# Designing a minibinder against a Pirellulaceae VapC toxin

The target is a type II toxin-antitoxin system VapC family toxin from Pirellulaceae.

Target sequence: MFILDTDHLSIIERRTGDEYERIISKVKEHGAGNVFVTVASMHEQFLGWHNAIAKCKDEVARVQPYRRLAALSATYRQSQMLSCTDAAAREFQRLRGEKIRIDTMDLRIASIALVNQKTIVTRNRIDYERVPGLQVEDWTSQP

Starting binder, the first template: GKEEAVKEFKEILKKKKEKIKKAGEEEADEIYLEMLDEFSEFLEKYFDPKEQEKFSFLDLDVMIS

The predicted pose of the binder on its target:
């Protein structure tokens, strides 16, 4: 079973292009019920829109970012979302002690994937492959 | 039955997908929210709670692919 990294989720939101079609083809092949998201990705995407809203100069400019937040919230409500459990937090702390060169949010997603025995689907193969025992795929690439 | 309802729902979704292709970014977000709302209502009408838990937003994208 699989976890979509934030980069794949962002591509899906566009709902067009070759990378989108390749990702959805893989979702269809494996079955949507075998594809999960994480609260860490939700957090990253919400932070992105929070920052965009903070940069808006007037209230009319905020309409579009708030629509994106509403869409994002609705998407995650209708999702198979994995949370940061005690087990994932302990795995995170264990991996941080190994001083792996990976961003903190990516390490959170990796920890969730390890304790749930799921493959991470990401464009960032190089960083995730540094995590021992983690299975990594990229669904944006051609076969 | 469920099969005909799914078929009809897929046709509705494909029409909305065509609208998204033509829409600006703001209108596309609104159409997507409509698709999610309609999907939720569709699931409630034709599937019990345990069946509903097996569906995600990705099923929308598979249905319109």
């Amino acid at each position: 079973m699989f976890i979509l990294d934030t980069d794949h989720l962002s591509i899906i939101e566009r709902r067009t292009g070759d990378e989108y079609e390749r990702i959805i083809s893989k979702v269809k092949e494996h079955g949507a019920g075998n594809v999960f998201v994480t609260v860490a990705s939700m957090h990253e995407q919400f932070l992105g829109w929070h920052n965009a809203i903070a940069k808006c100069k007037d209230e009319v400019a905020r309409v579009q970012p708030y629509r994106r937040l509403a869409a994002l919230s609705a998407t995650y409500r209708q999702s198979q979302m994995l949370s940061c459990t005690d087990a994932a937090a302990r795995e995170f702390q264990r991996l941080r002690g190994e001083k792996i060169r990976i961003d903190t949010m990516d390490l959170r997603i990796a920890s969730i994937a390890l304790v749930n025995q799921k493959t991470i689907v990401t464009r960032n193969r190089i960083d995730y492959e540094r995590v021992p025992g983690l299975q990594v795929e990229d669904w944006t690439s051609q076969p | 039955g469920k099969e005909e309802a799914v078929k009809e729902f897929k046709e509705i979704l494909k029409k909305k997908k065509e609208k998204i292709k033509k829409a600006g970014e703001e209108e596309a977000d609104e159409i997507y929210l409509e698709m999610l709302d309609e999907f939720s209502e569709f699931l409630e009408k034709y599937f019990d709670p345990k069946e509903q838990e097996k569906f995600s937003f990705l099923d929308l994208d598979v249905m319109i692919s």

All structures and outcomes here are computed predictions, and none has been tested by experiment.

## Round 1: E30K+D59L

E30K+D59L is predicted to destabilize the complex severely. In the template, the binder's helix 2 residue E30 forms a salt bridge with target R67, while D59 in helix 4 only grazes target A32. The mutant cannot be placed reliably on the target. Repulsion between lysine and R67 is plausible, but D59L may contribute.

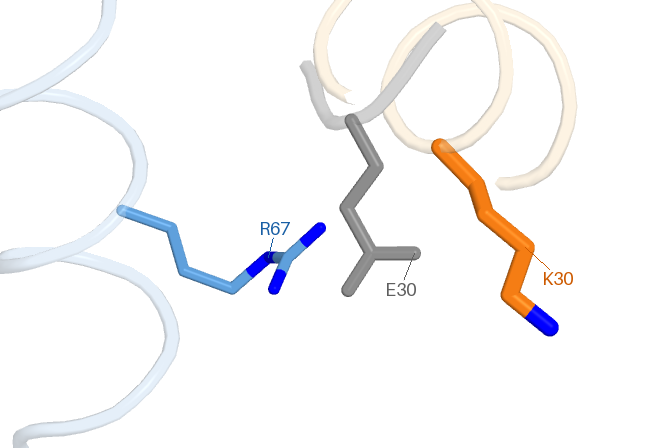
E30K beside R67, with the old side chain gray, the new one orange and the target's residues blue. In every panel, a dashed line is a polar contact in that particular model; the description keeps to bonds found in a majority of the models.

## Round 2: D61L

D61L improves predicted binding and becomes the template. The helix 4 aspartate had a salt bridge to target R15, a hydrogen bond to Y20 and packing against Y20 and I24. Leucine keeps only the I24 contact, suggesting that a nonpolar partner suits this spot. Target R15 loses a hydrogen bond from binder Y32 but gains a salt bridge from D29, and binder S56 now touches target S79.

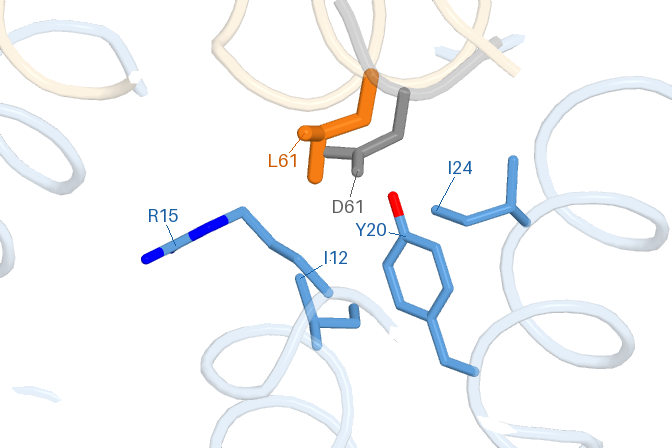
D61L with target I12, R15, Y20 and I24.

## Round 3: Y32W+F39Y

Predicted binding is reduced with Y32W+F39Y, so the template stays. In helix 2, tryptophan keeps the tyrosine's packing on target R15 and hydrogen bond to T75, but not its contact with A71. Residue 39 rests on target Q78 either way, and binder D29 loses a hydrogen bond to target Q64. These small shifts do not single out either mutation.

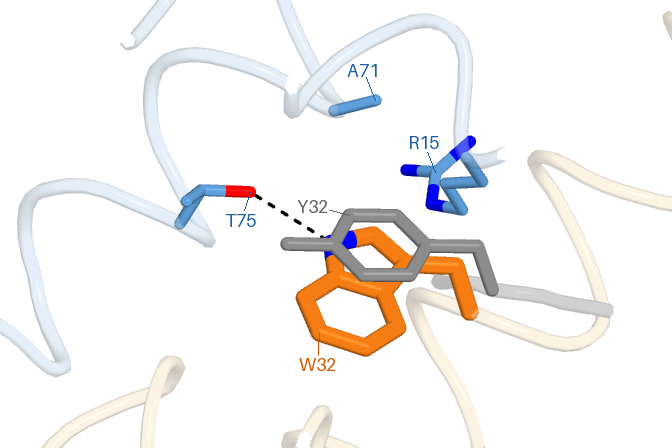
Y32W with target R15, A71 and T75.

## Round 4: E25W+D29P+K54L

E25W+D29P+K54L is predicted to destabilize the complex and is dropped. Proline still lies against target R67 and R68, but gives up the aspartate's salt bridges to R15 and R68 and its hydrogen bond to Q64. It may also strain helix 2. Binder W25 gains contacts with target R14 and R68, and residue 54 stays peripheral. The lost charge pairing is a likely cost.

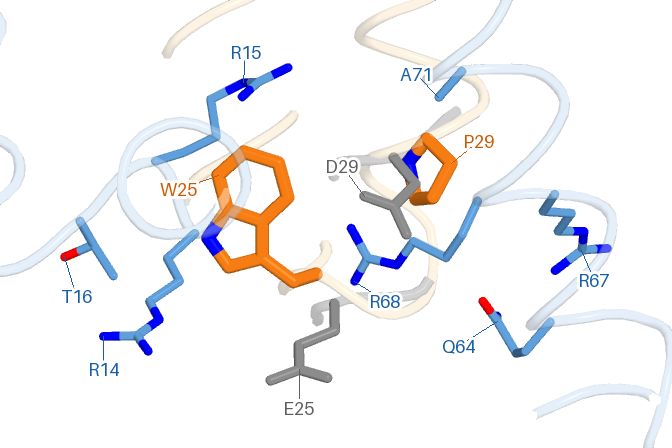
D29P and E25W with target R14, R15, T16, Q64, R67, R68 and A71.

## Round 5: E53A

E53A leaves predicted binding essentially unchanged and is not adopted. Both side chains in helix 3 merely brush target Q80, so the glutamate appears to contribute little.

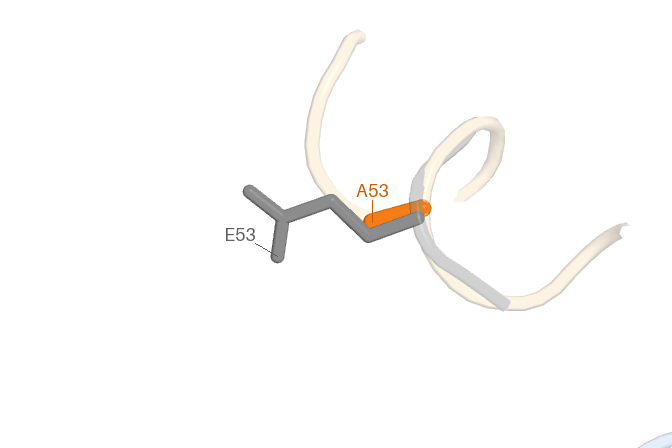
E53A, with no target residue near enough to draw.

## Round 6: F57L

F57L sharply reduces predicted binding. The helix 4 phenylalanine packs against target V37, T75 and S79, and its backbone hydrogen-bonds to that of Q78. Leucine retains that bond and touches T75 and Q78, but loses V37 and S79. Binder F39 and F55 also lose hold of Q78, and Y32 of A71. The ring, which is retained, probably both fills this site and positions its neighbors.

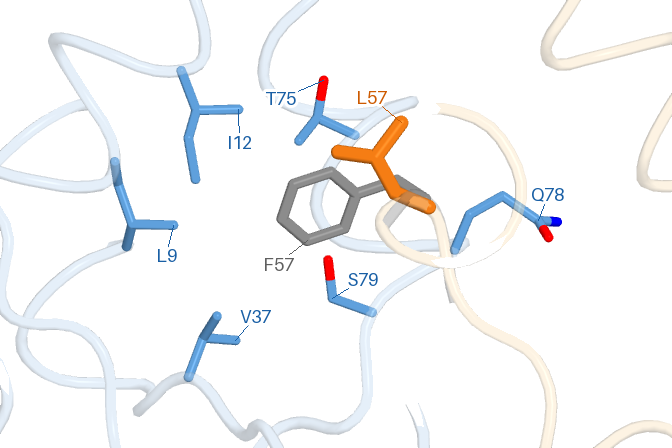
F57L with target L9, I12, V37, T75, Q78 and S79.

## Round 7: E25M+L33P+L58A

E25M+L33P+L58A is predicted to destabilize the complex greatly and is discarded. Binder L58 sits on a hydrophobic patch of target L4, V27 and V35, whereas alanine reaches only A32. Proline at 33 still touches target A71 but could distort helix 2, where neighboring Y32 loses its A71 and T75 contacts. M25 is marginal. Either the vacated patch or the proline could explain the drop.

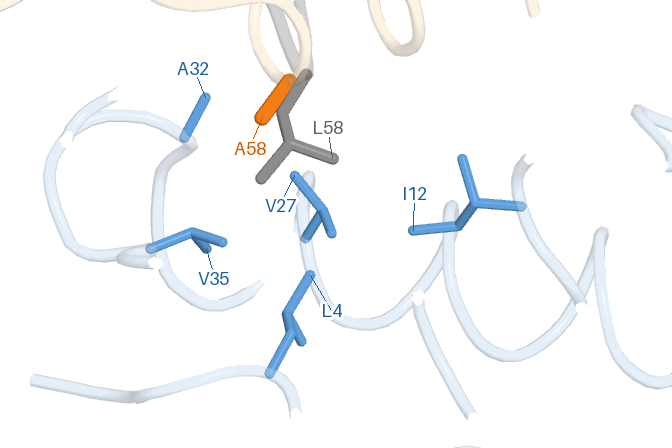
L58A with target L4, I12, V27, A32 and V35.

## Round 8: E26D+L58E

With E26D+L58E, predicted binding is much reduced, and the template stands. No dependable bound arrangement emerges. E26D shortens a helix 2 side chain that had a salt bridge to target R67, while L58E puts a charge where leucine met target L4, V27 and V35. Burying a carboxylate is costly, making L58E the likelier cause.

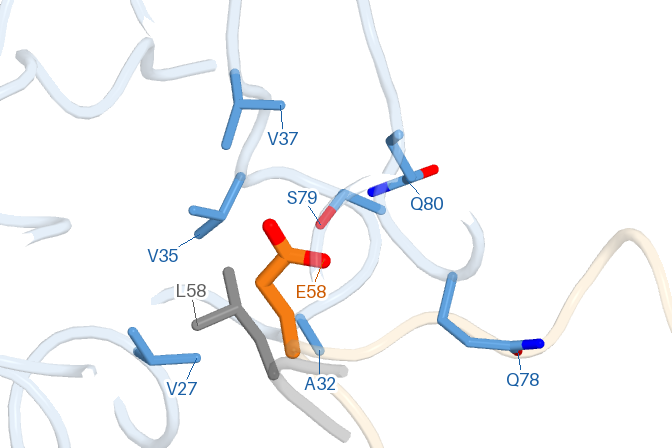
L58E with target V27, A32, V35, V37, Q78, S79 and Q80.

## Round 9: L33F+K54E

L33F+K54E reduces predicted binding and is set aside. Phenylalanine packs on target A71 just as leucine did, and residue 54 skims target G33 and Q80 with either charge. Binder Y32 loses A71, while L61 gains target R15. The larger ring may crowd helix 2, but the contacts give no clear explanation.

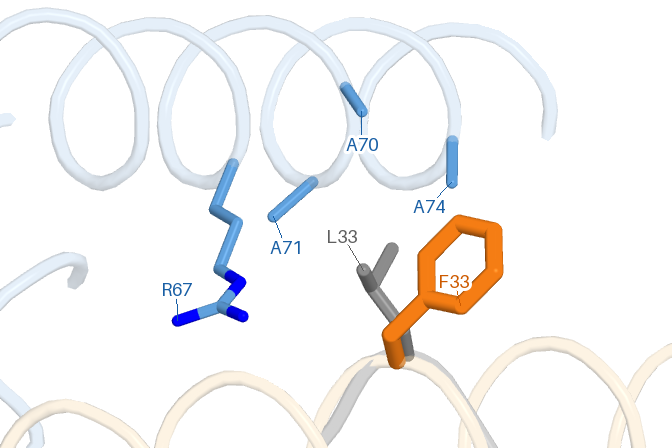
L33F with target R67, A70, A71 and A74.

## Round 10: Q52A

Predicted binding is about the same after Q52A, and the template keeps its glutamine. This helix 3 position hardly reaches target Q78 in either form. Binder Y32 again loses target A71, which suggests that this contact matters little by itself.

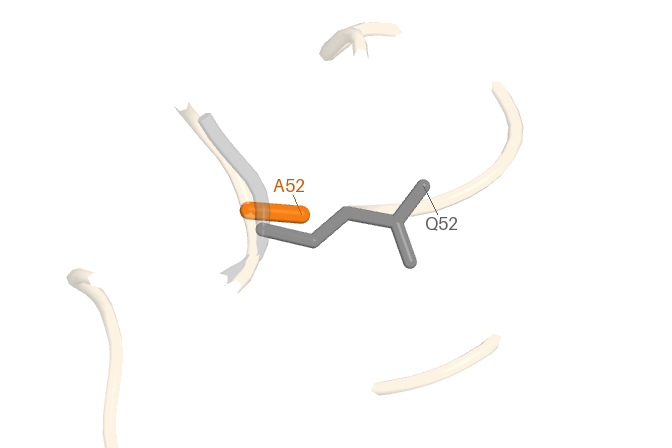
Q52A, with no target residue close enough to show.

## Round 11: E30Y+S40R

E30Y+S40R is predicted to stabilize the complex, and both helix 2 mutations enter the template. Tyrosine packs on target R67 without the glutamate's salt bridge, and binder D29 takes up that pairing while losing its hydrogen bond to target Q64. Serine 40 scarcely reached target Q78, but arginine lies against R77 despite their like charges. Arginines can stack, so the added packing may outweigh repulsion, though neither mutation is tested alone.

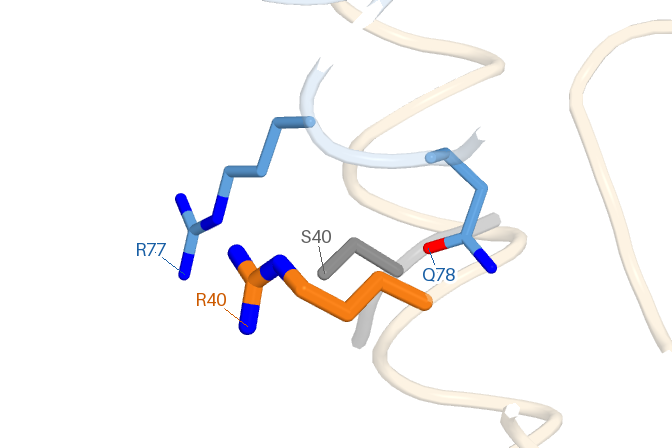
S40R with target R77 and Q78.

## Round 12: L36F+L43I+V62A

Predicted binding falls steeply with L36F+L43I+V62A, which is not kept. In helix 4, valine 62 spans target V27 and K28, but alanine reaches only K28. In helix 2, F36 adds target T75 to the leucine's A74 contact, while binder Y32 loses its hydrogen bond to T75. Residue 43 remains marginal. Lost packing on V27 and crowding at T75 are both possible causes.

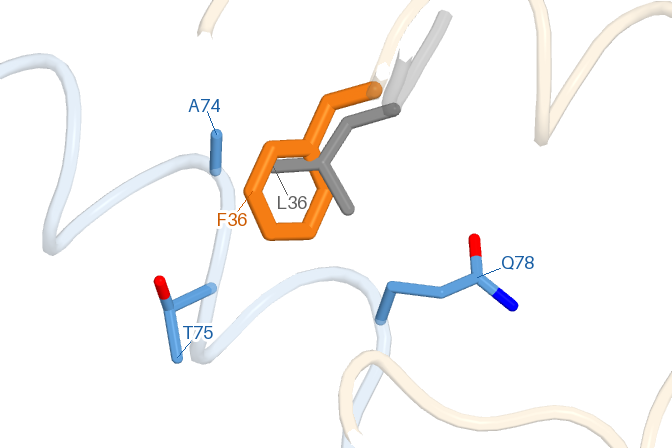
L36F with target A74, T75 and Q78.

## Round 13: V62F

V62F alone is predicted to destabilize the complex strongly, so valine stays. Like alanine, phenylalanine keeps target K28 and loses V27. Binder L58 also leaves target L4, and D59 leaves A32. The site seems to need a close fit, with the ring probably pushing helix 4 out of position.

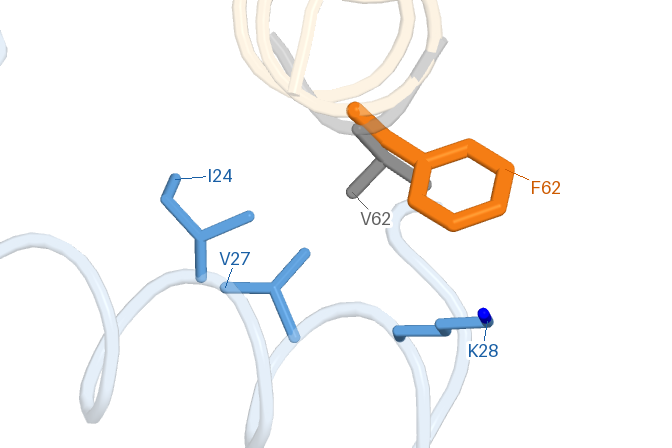
V62F with target I24, V27 and K28.

## Round 14: D29R+E53L+S56T

D29R+E53L+S56T lowers predicted binding, leaving the template as it is. Binder D29 had salt bridges to target R15, R67 and R68, and arginine replaces them with a like charge beside R68. Loop residue T56 adds target Q80 to the serine's S79 contact, L53 makes no lasting contact, and binder F57 loses target V37. The charge reversal is the most natural explanation, although it is not isolated.

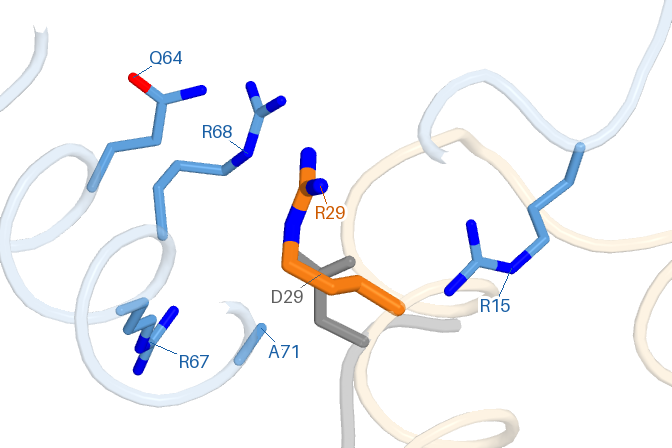
D29R with target R15, Q64, R67, R68 and A71.

## Round 15: K17F+I20L+Y32W

Predicted binding is improved by K17F+I20L+Y32W, which becomes the template. Helix 1 residues 17 and 20 had no persistent target contact, and both now pack on target R15. W32 preserves the tyrosine's R15 packing and T75 hydrogen bond, while binder D29 releases R15. Rings and aliphatic groups can pack well along an arginine. Since Y32W also appeared in the unfavorable round 3, the helix 1 changes may supply the gain, but its partners and template differed there.

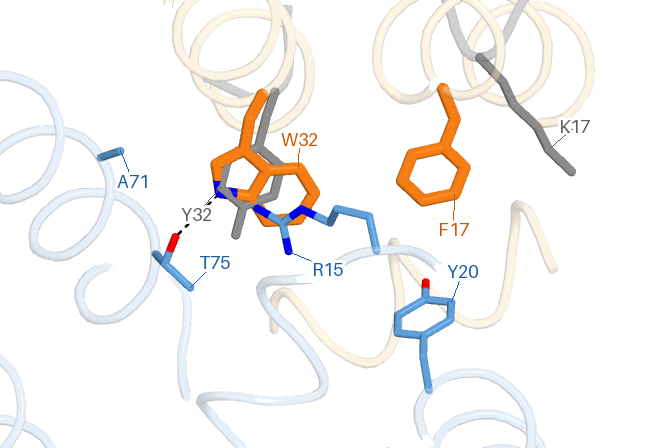
Y32W and K17F with target R15, Y20, A71 and T75.

## Round 16: E26L+S56A+V62Y

E26L+S56A+V62Y is predicted to destabilize the complex heavily and is dropped. Tyrosine 62 repeats the phenylalanine's pattern: it keeps target K28 but loses V27, and binder L58 comes off target L4. Binder F57 also loses target V37, and D29 its salt bridge to R67. L26 adds target V63 to its R67 contact, and A56 still touches S79. Given round 13, bulk at 62 is the leading suspect.

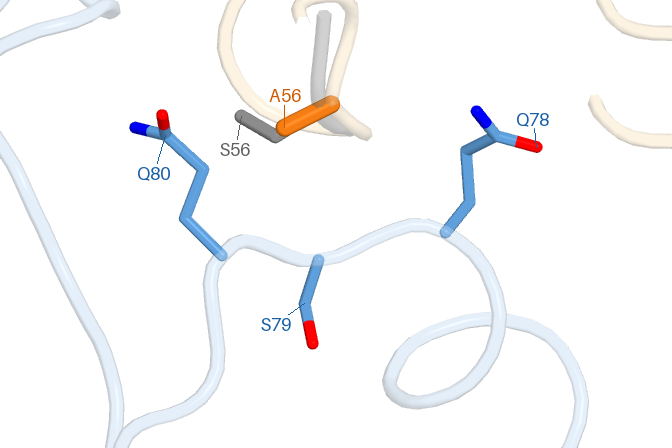
S56A with target Q78, S79 and Q80.

## Round 17: W32E+L61W

W32E+L61W reduces predicted binding and is not carried forward. Glutamate 32 gains salt bridges to target R15 and R68 but gives up the ring and the T75 hydrogen bond. Tryptophan 61 only skims target I12, R15, Y20 and I24, where leucine packed against I24. The new charge pairs apparently do not make up for the poorer fit at one or both positions.

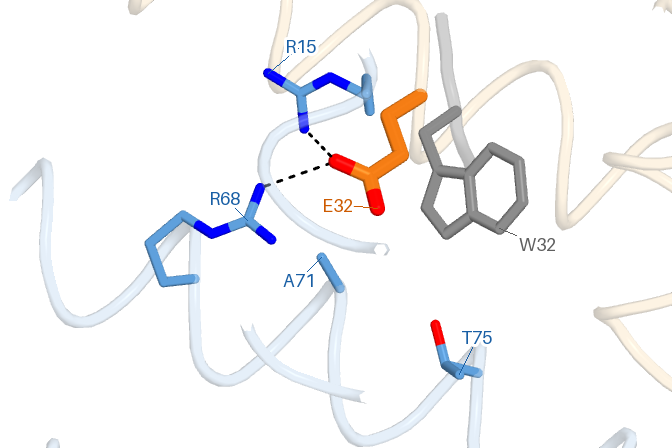
W32E with target R15, R68, A71 and T75.

## Round 18: F17M+D29E+K54Y

With F17M+D29E+K54Y, predicted binding declines, and the template is retained. Methionine only brushes target R15, which the phenylalanine packed against. Glutamate 29 keeps the salt bridge to target R68 but loses the one to R67, so length may matter as well as charge. Y54 stays at the fringe. Either weakened arginine contact could account for the result.

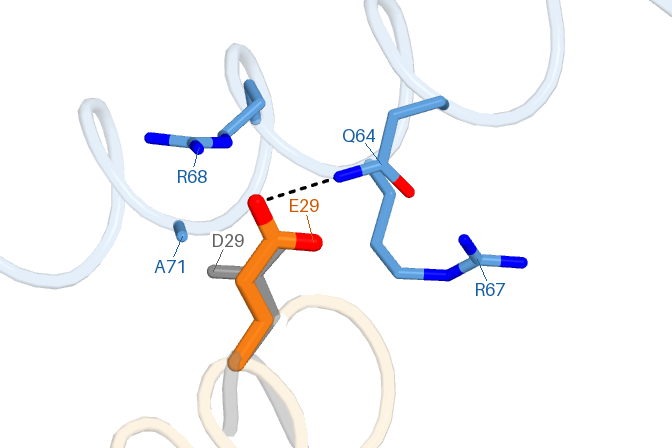
D29E with target Q64, R67, R68 and A71.

## The final design

The best design is the round 15 template, carrying K17F+I20L+E30Y+Y32W+S40R+D61L. Its predicted binding is much improved over the start, and its interface is modelled with confidence.

Final sequence: GKEEAVKEFKEILKKKFEKLKKAGEEEADYIWLEMLDEFREFLEKYFDPKEQEKFSFLDLLVMIS

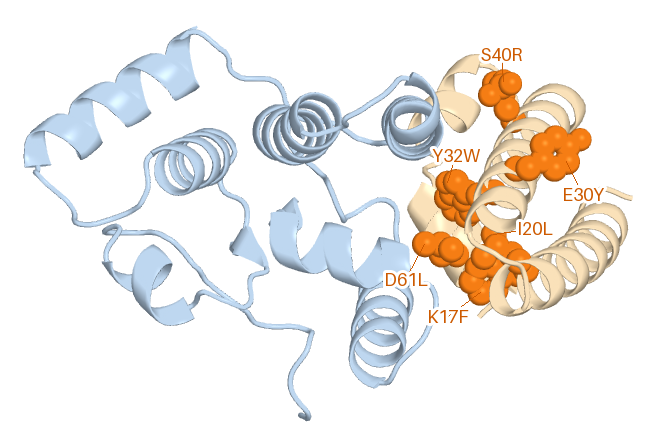
The final complex, with the target pale blue, the binder pale orange and side chains that differ from the start as orange spheres.

## What this target wants from a binder

The predictions favor closely fitted hydrophobic side chains on binder helix 4. Single mutations give the firmest evidence: phenylalanine at 57 against target V37, T75 and S79, leucine at 61 against I24, and valine at 62 against V27 and K28. Combined mutations also support leucine at 58, against target L4 and V35.

Around the target's arginines, the predictions favor packing together with a well-placed acid, though this evidence comes from grouped mutations. Binder F17, L20 and W32 surround target R15, with W32 also hydrogen-bonding to T75, while D29 pairs with R67 and R68. Y30 and R40 help as a pair, but only R40, on target R77, remains among the final model's main contacts. Binder positions 52 and 53 tolerate alanine.

The predictions argue against shrinking 57 or 58, placing a charge at 58, and putting alanine or a ring at 62. Prolines in helix 2 and positive charges at 29 or 30 also appear only in designs with reduced predicted binding. A salt bridge is not automatically a gain here, since every improving round gives one up and adds packing.